# Fitting a minibinder to a histidine phosphatase family protein

A tryptophan lies just beyond a pair of prolines on the surface of this target, a histidine phosphatase family protein from Hyphomicrobiales. A helical minibinder of 94 residues was modelled against that patch and its neighbouring loops. All structures and binding effects here were computed, and however believable, none was measured.

Target sequence: MAVVYFVTHPEVVIDPAVPVPDWGLSEKGKARLEAFCTRPELARVTDVFVSDERKAKDCAMLLQAVRGLSFTVDHRLGENDRSSTGYVAPPRFWEIVDEFFAKPTESTSGWERAIDAQMRIRSAVADCIAARTGSGDLIIFAHGGVGALLLSSLTSQPISRGTDQPINGGGCYFTFDSDSMALLSGWSDIVP

Starting binder: HEQTREELFEELLELVAYFEKKVAEVPDPRDRRRAEALARDVLEAAEREDPELLEEVEEEIQELRDDPEFSDQELDYHFMSLLIEVGKYREALT

The binder's fourth helix supplied most contacts, reaching the target's Ile14, Tyr87, Pro90, Trp94 and Asn168, with support from the first and third helices. Each design mutated the best binder so far, the baseline, and was compared with it.

## p.Tyr18Phe/p.Gln73Tyr

Binder Tyr18 rested on the target's Pro90, Pro91 and Trp94, and Gln73 on its Ile167. Removing one hydroxyl and adding a ring was expected to hurt binding. No reliable pose emerged, leaving each mutation's part unclear.

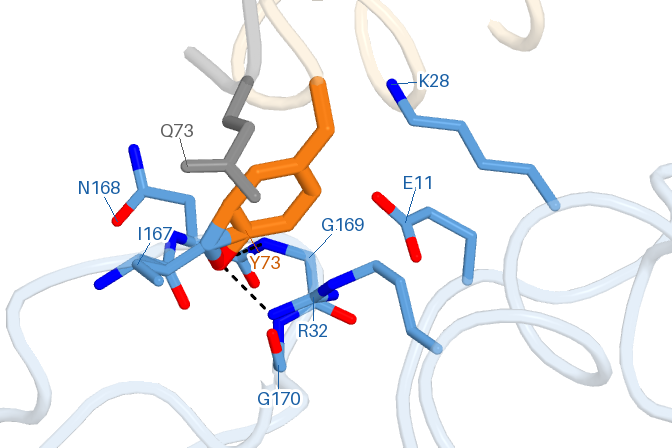
p.Gln73Tyr near target Glu11, Lys28, Arg32 and Ile167, with the old side chain gray, the new one orange and target residues blue. Only one of the repeated predictions is pictured each time, with dashes for its possible hydrogen bonds; the description keeps to bonds found in a majority of the models.

## p.Phe70Arg/p.Glu85Met

Phe70, in a binder loop, grazed the target's Lys28, while Glu85 brushed its Tyr87 and Ala89. This pair was expected to hurt badly, and the binder could not be placed with confidence. Arginine may have been unwelcome beside a positively charged lysine, though it was not tested alone.

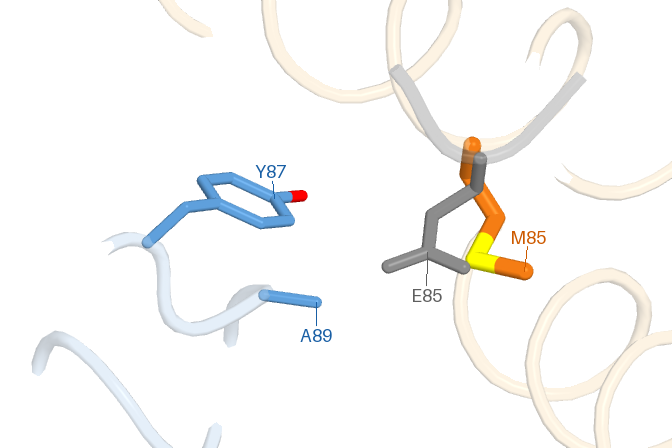
p.Glu85Met overlaid on the baseline pose, beside target Tyr87 and Ala89.

## p.Met80Tyr

Met80, midway along the binder's fourth helix, nestled against target Ile14, Trp23 and Tyr87. Tyrosine was expected to hurt considerably, and gave no dependable pose. A rigid ring adapts less readily than methionine, but any such difficulty could depend on the surrounding residues.

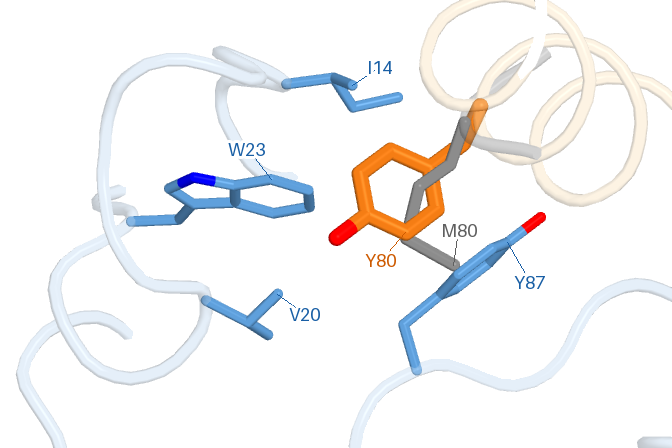
p.Met80Tyr superposed on the baseline pose, among target Ile14, Trp23 and Tyr87.

## p.Tyr18Met/p.Phe79Trp/p.Ser81Tyr

Binder Tyr18 covered the target's prolines and Trp94, Phe79 skimmed its Ile14, and Ser81 touched its Pro90 and hydrogen-bonded to its Tyr87. Together the mutations were expected to make little difference, so the baseline stayed.

Met18 hardly reached target Trp94, and Trp79 remained marginal. Tyr81 gave up the hydrogen bond but lay against target Tyr87, Pro90 and Phe93. Gains and losses, including several elsewhere, apparently cancelled.

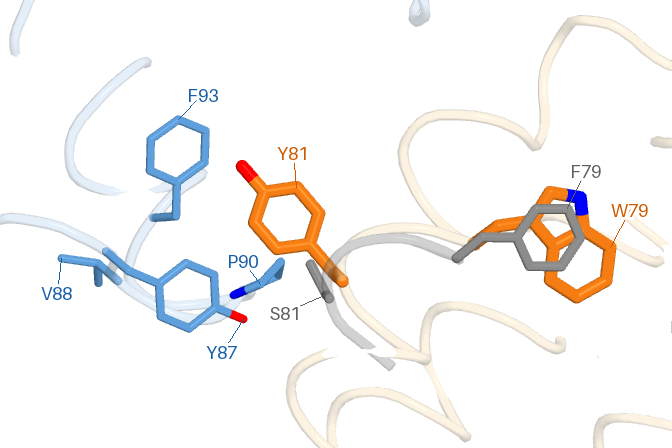
p.Ser81Tyr and p.Phe79Trp, with target Tyr87, Pro90 and Phe93.

## p.Tyr18Met

Here the binder's ring over target Pro90, Pro91 and Trp94 was the only thing replaced. Methionine was expected to hurt severely, with no trustworthy pose. Aromatic faces stack well on proline, which probably mattered here, and the previous design's other mutations may have compensated for that loss.

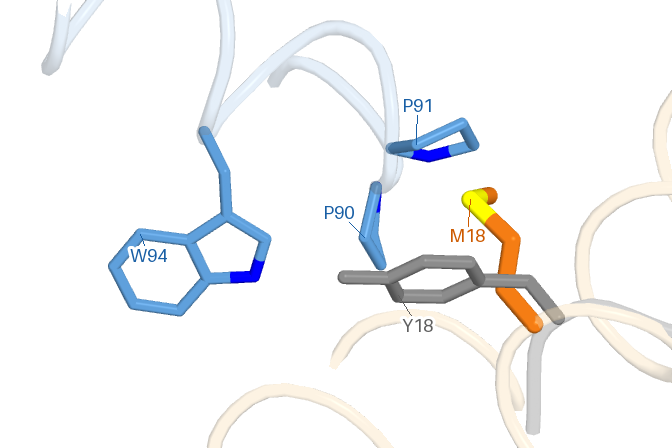
p.Tyr18Met laid onto the baseline pose, by target Pro90, Pro91 and Trp94.

## p.Leu15Phe/p.Asp72Tyr/p.Glu74Arg

Binder Leu15 leaned on target Pro90, Asp72 grazed target Lys28, and Glu74 hydrogen-bonded to target Asn168 through both backbone and side chain. The combination was expected to hurt greatly. Its placement was uncertain, so added bulk could not be separated from the loss of two acidic groups.

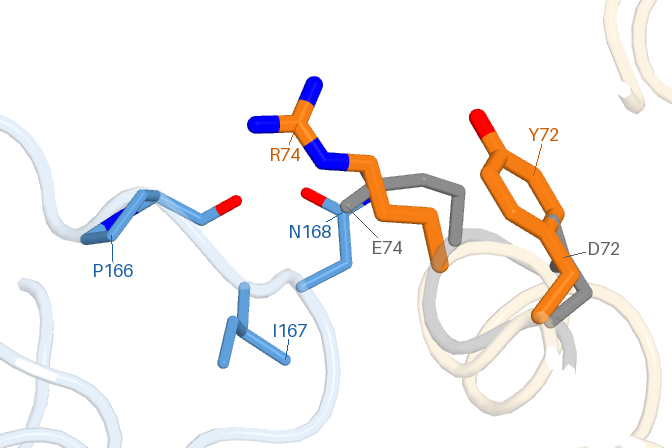
p.Glu74Arg and p.Asp72Tyr overlaid on the baseline pose, with target Pro166, Ile167 and Asn168.

## p.Gln73Trp/p.Met80Tyr

Binder Gln73 had touched the target's Ile167, and Met80 its Ile14, Trp23 and Tyr87. These two mutations were expected to help greatly and became the baseline.

Trp73 spread across target Glu11, Lys28, Arg32 and Ile167, while Tyr80 kept methionine's partners. Because p.Met80Tyr alone had fared poorly, tryptophan made the difference in this pairing. Its broad ring likely suited the long hydrocarbon stems of lysine and arginine, and perhaps their positive charges too.

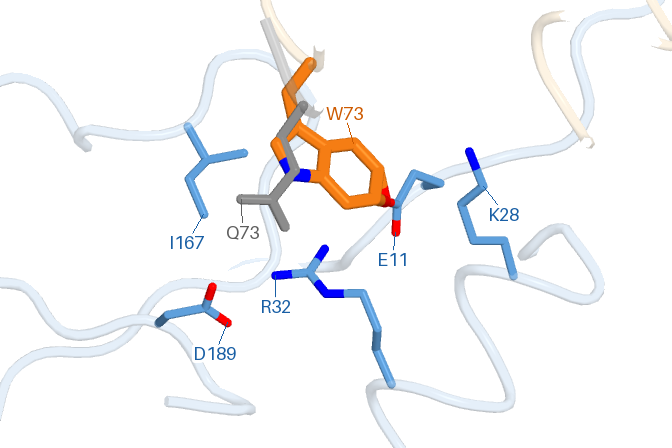
p.Gln73Trp amid target Glu11, Lys28, Arg32 and Ile167.

## p.Phe70Leu

Binder Phe70 now hydrogen-bonded to target Lys28 through its backbone. Leucine was expected to hurt sharply, and no convincing pose was found. That contact did not explain the result, since leucine has the same backbone.

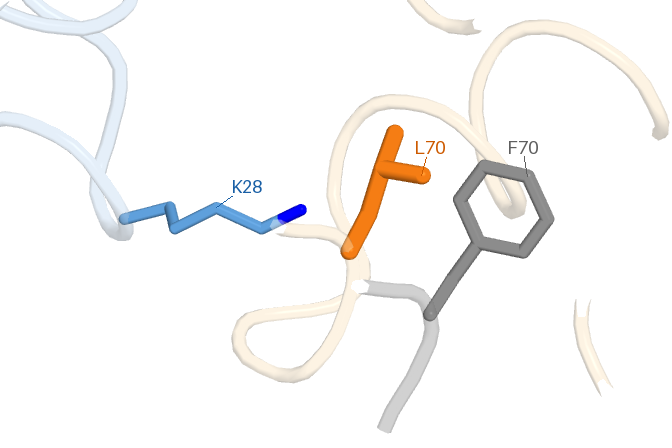
p.Phe70Leu superposed on the baseline pose, next to target Lys28.

## p.Tyr18Phe/p.Ser81Trp/p.Leu83Met

Binder Tyr18 lay on the target's two prolines, Ser81 on its Tyr87 and Pro90, and Leu83 on its Ile14. Changing all three was expected to hurt a great deal, leaving the pose unresolved. Tryptophan might have crowded position 81, although tyrosine had fitted there in another combination.

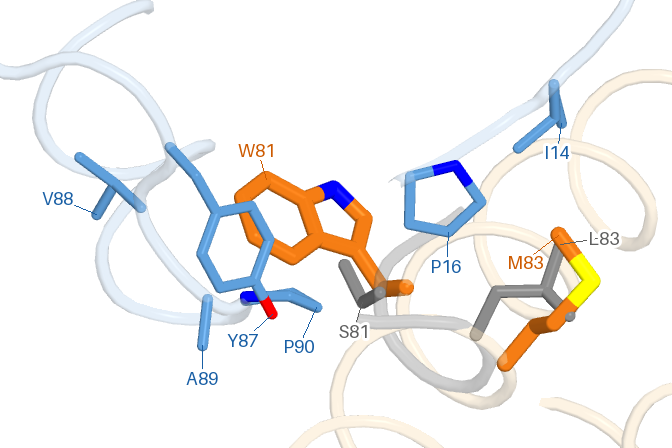
p.Ser81Trp and p.Leu83Met laid onto the baseline pose, with target Ile14, Tyr87 and Pro90.

## p.Asp28Asn/p.Phe70Leu/p.Tyr80Gln

Binder Asp28 had no lasting target contact, Phe70 held its backbone bond to target Lys28, and Tyr80 sat against target Ile14, Trp23 and Tyr87. The set was expected to help, and all three were carried forward.

The binder shifted. Gln80 hydrogen-bonded to the backbone of target Val12 and Ile14, replacing bonds from binder Arg65 and Gln62, and binder Tyr18 gained a hydrogen bond to target Trp94. Asn28 stayed uninvolved, and Leu70 only brushed target Lys28. Glutamine's amide suits exposed loop backbone and plausibly contributed, but it was never isolated. Leu70, costly alone, was tolerated in this company.

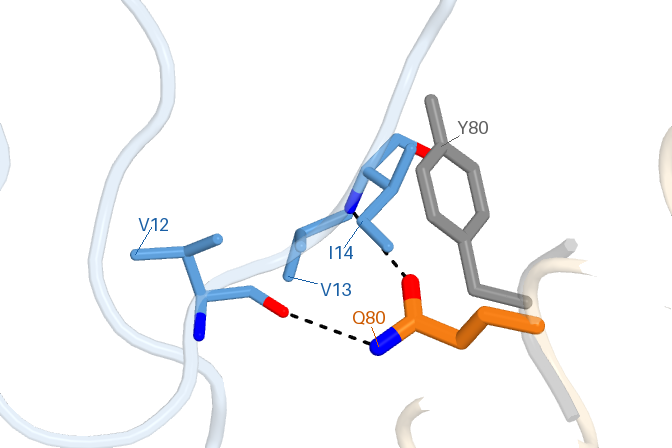
p.Tyr80Gln beside target Val12, Val13 and Ile14, with the old binder laid onto the new pose.

## p.Tyr18Leu/p.Arg65Gln/p.Lys88Ala

Binder Tyr18 covered the target's prolines and bonded to its Trp94, whereas Arg65 and Lys88 merely skimmed its Lys28 and Tyr87, respectively. The expectation was that this trio would hurt badly. No firm pose resulted. Losing the ring at 18 was a reasonable suspect, though not the only one.

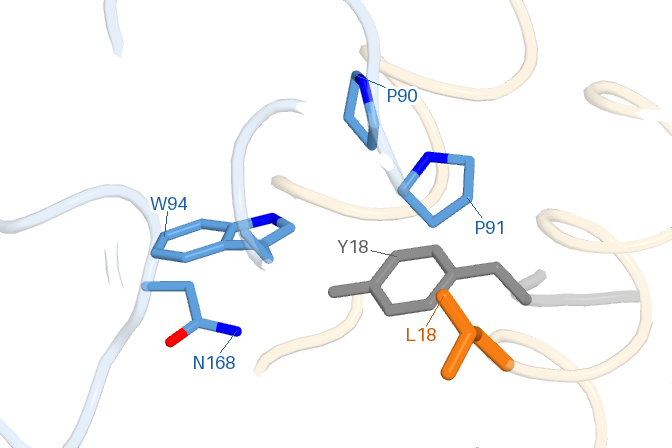
p.Tyr18Leu near target Pro90, Pro91 and Trp94.

## p.Leu15Val

Leu15, on the binder's first helix, pressed against target Pro90. Shortening it to valine was expected to help, and this design became the baseline.

Val15 kept that contact. Binder Trp73 settled onto target Lys28 and left target Glu11, while binder Tyr18 lost its hydrogen bond to Trp94. The smaller side chain may have let the binder seat more comfortably.

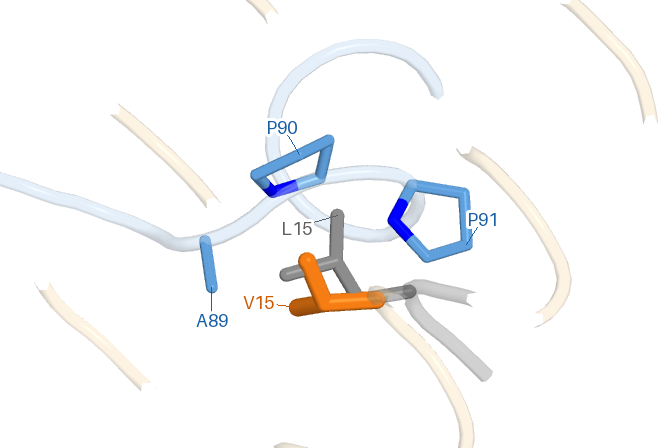
p.Leu15Val with target Ala89, Pro90 and Pro91.

## p.Val15Leu/p.Arg65Ala/p.His78Ser

Binder Val15 touched target Pro90, Arg65 grazed target Lys28, and His78 had no consistent partner. These mutations were expected to hurt substantially.

Leu15 still met Pro90, Ser78 just reached it, and Ala65 held no contact. Binder Tyr77 lost both its packing and its hydrogen bond with target Trp94, which may have added to the cost of restoring leucine.

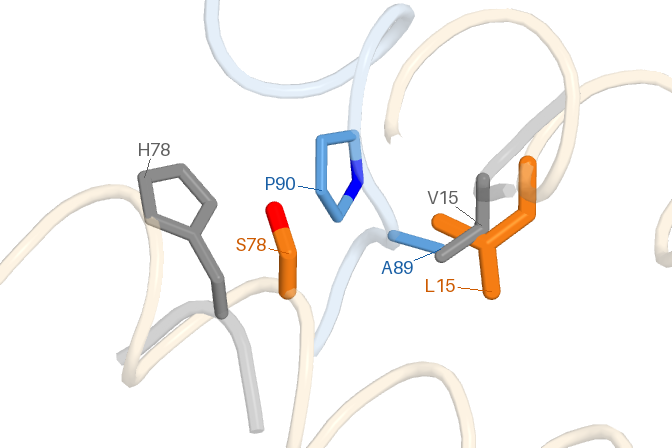
p.Val15Leu and p.His78Ser by target Ala89 and Pro90.

## p.Val15Leu/p.Trp73Tyr

Binder Val15 sat on target Pro90, and Trp73 on target Lys28 and Arg32. The pair was expected to hurt. Leu15 retained its partner, but Tyr73 found none, suggesting that the smaller ring could not span the same surface. Undoing the valine could also have accounted for the decline.

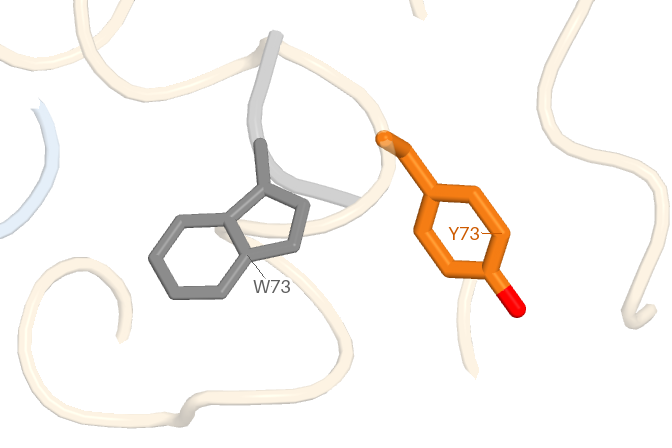
p.Trp73Tyr with the old binder laid onto the new pose and no target residue near enough to draw.

## p.Tyr18Phe

Binder Tyr18 still lay across target Pro90, Pro91 and Trp94. Removing its hydroxyl was expected neither to help nor to hurt, and tyrosine stayed. Phe18 kept all three partners, although binder Trp73 slipped off target Lys28. In this baseline the ring seemed to matter more than the hydroxyl.

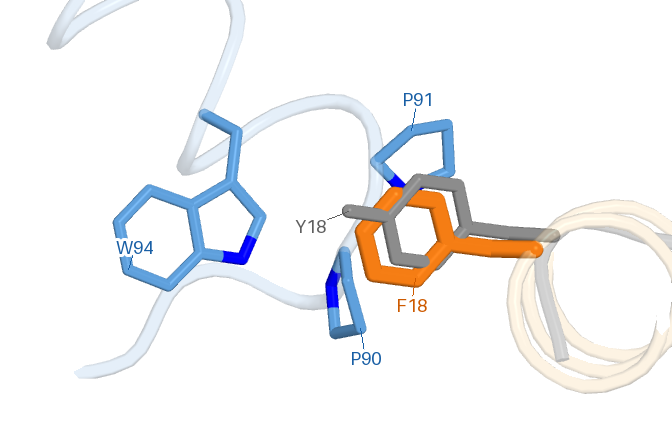
p.Tyr18Phe against target Pro90, Pro91 and Trp94.

## p.Glu74Gly

Binder Glu74 hydrogen-bonded to the backbone of target Asn168. Glycine was expected to hurt.

That bond vanished, and neighbouring Trp73 left target Lys28 and Arg32, while binder Ser71 and Asp72 made a backbone hydrogen bond and a salt bridge, respectively, to Lys28. Glycine probably both removed an anchor and loosened the start of the helix.

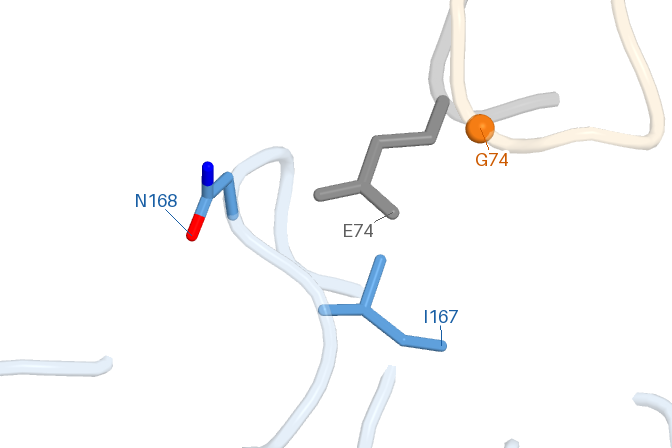
p.Glu74Gly beside target Ile167 and Asn168.

## p.Glu14Val/p.Arg65Ile/p.Asp67Thr

Binder Glu14 lightly touched target Pro91, and Arg65 and Asp67 were at the fringe of target Lys28. Replacing these charged residues was expected to hurt heavily.

Val14 packed against Pro91, but Ile65 and Thr67 made no stable contact. Binder Trp73 traded target Lys28 and Arg32 for Glu11 and Ile167, possibly a poorer seat in this pose. No single mutation could be blamed.

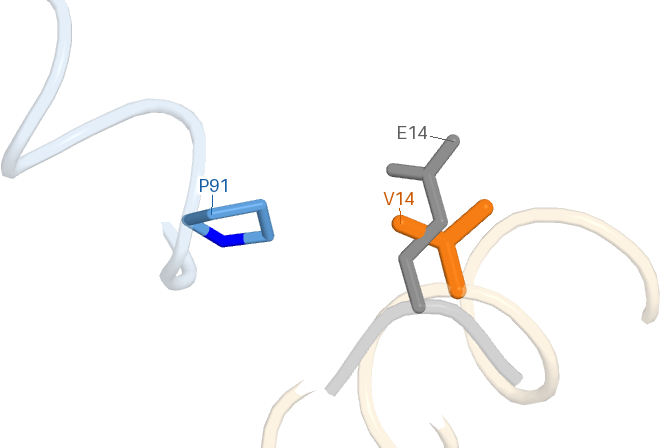
p.Glu14Val next to target Pro91.

## What the predictions favor

The best design carried p.Leu15Val/p.Asp28Asn/p.Phe70Leu/p.Gln73Trp/p.Met80Gln relative to the start. It was predicted to bind far better, with a confidently modelled interface.

Final binder: HEQTREELFEELLEVVAYFEKKVAEVPNPRDRRRAEALARDVLEAAEREDPELLEEVEEEIQELRDDPELSDWELDYHFQSLLIEVGKYREALT

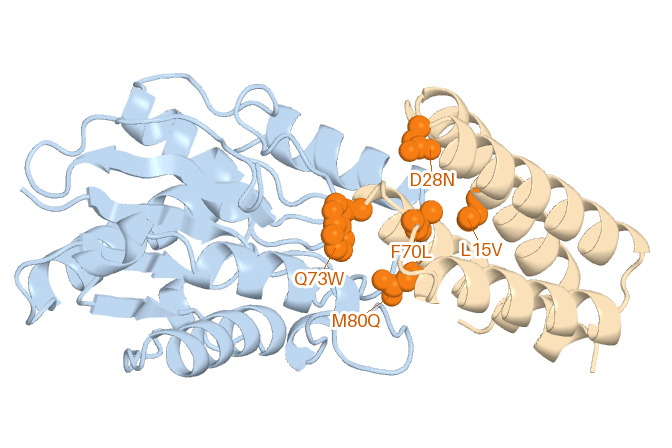
The final complex, with the target pale blue, the binder pale orange and side chains that differ from the start as orange spheres.

At the target's Pro90, Pro91 and Trp94, the predictions favored an aromatic ring at binder position 18 and a compact valine at 15. Binder Tyr77 also packed there and hydrogen-bonded to Trp94, though it was never varied. Against target Lys28 and Arg32, they favored tryptophan at 73.

The target's exposed backbone suited polar partners: binder Glu74 for Asn168, and Gln80, which arrived with other mutations, for Val12 and Ile14. Binder Ile84 and Glu85 completed the interface at target Tyr87, by packing and hydrogen bonding respectively.

The predictions argued against a nonaromatic residue at 18 without compensation, glycine at 74, and probably tyrosine at 73. Every design replacing binder Arg65 also fared much worse, though always with other mutations present. Tyr80 and Leu70 each hurt alone yet appeared in improved designs, so those positions were best judged together with the rest of the binder.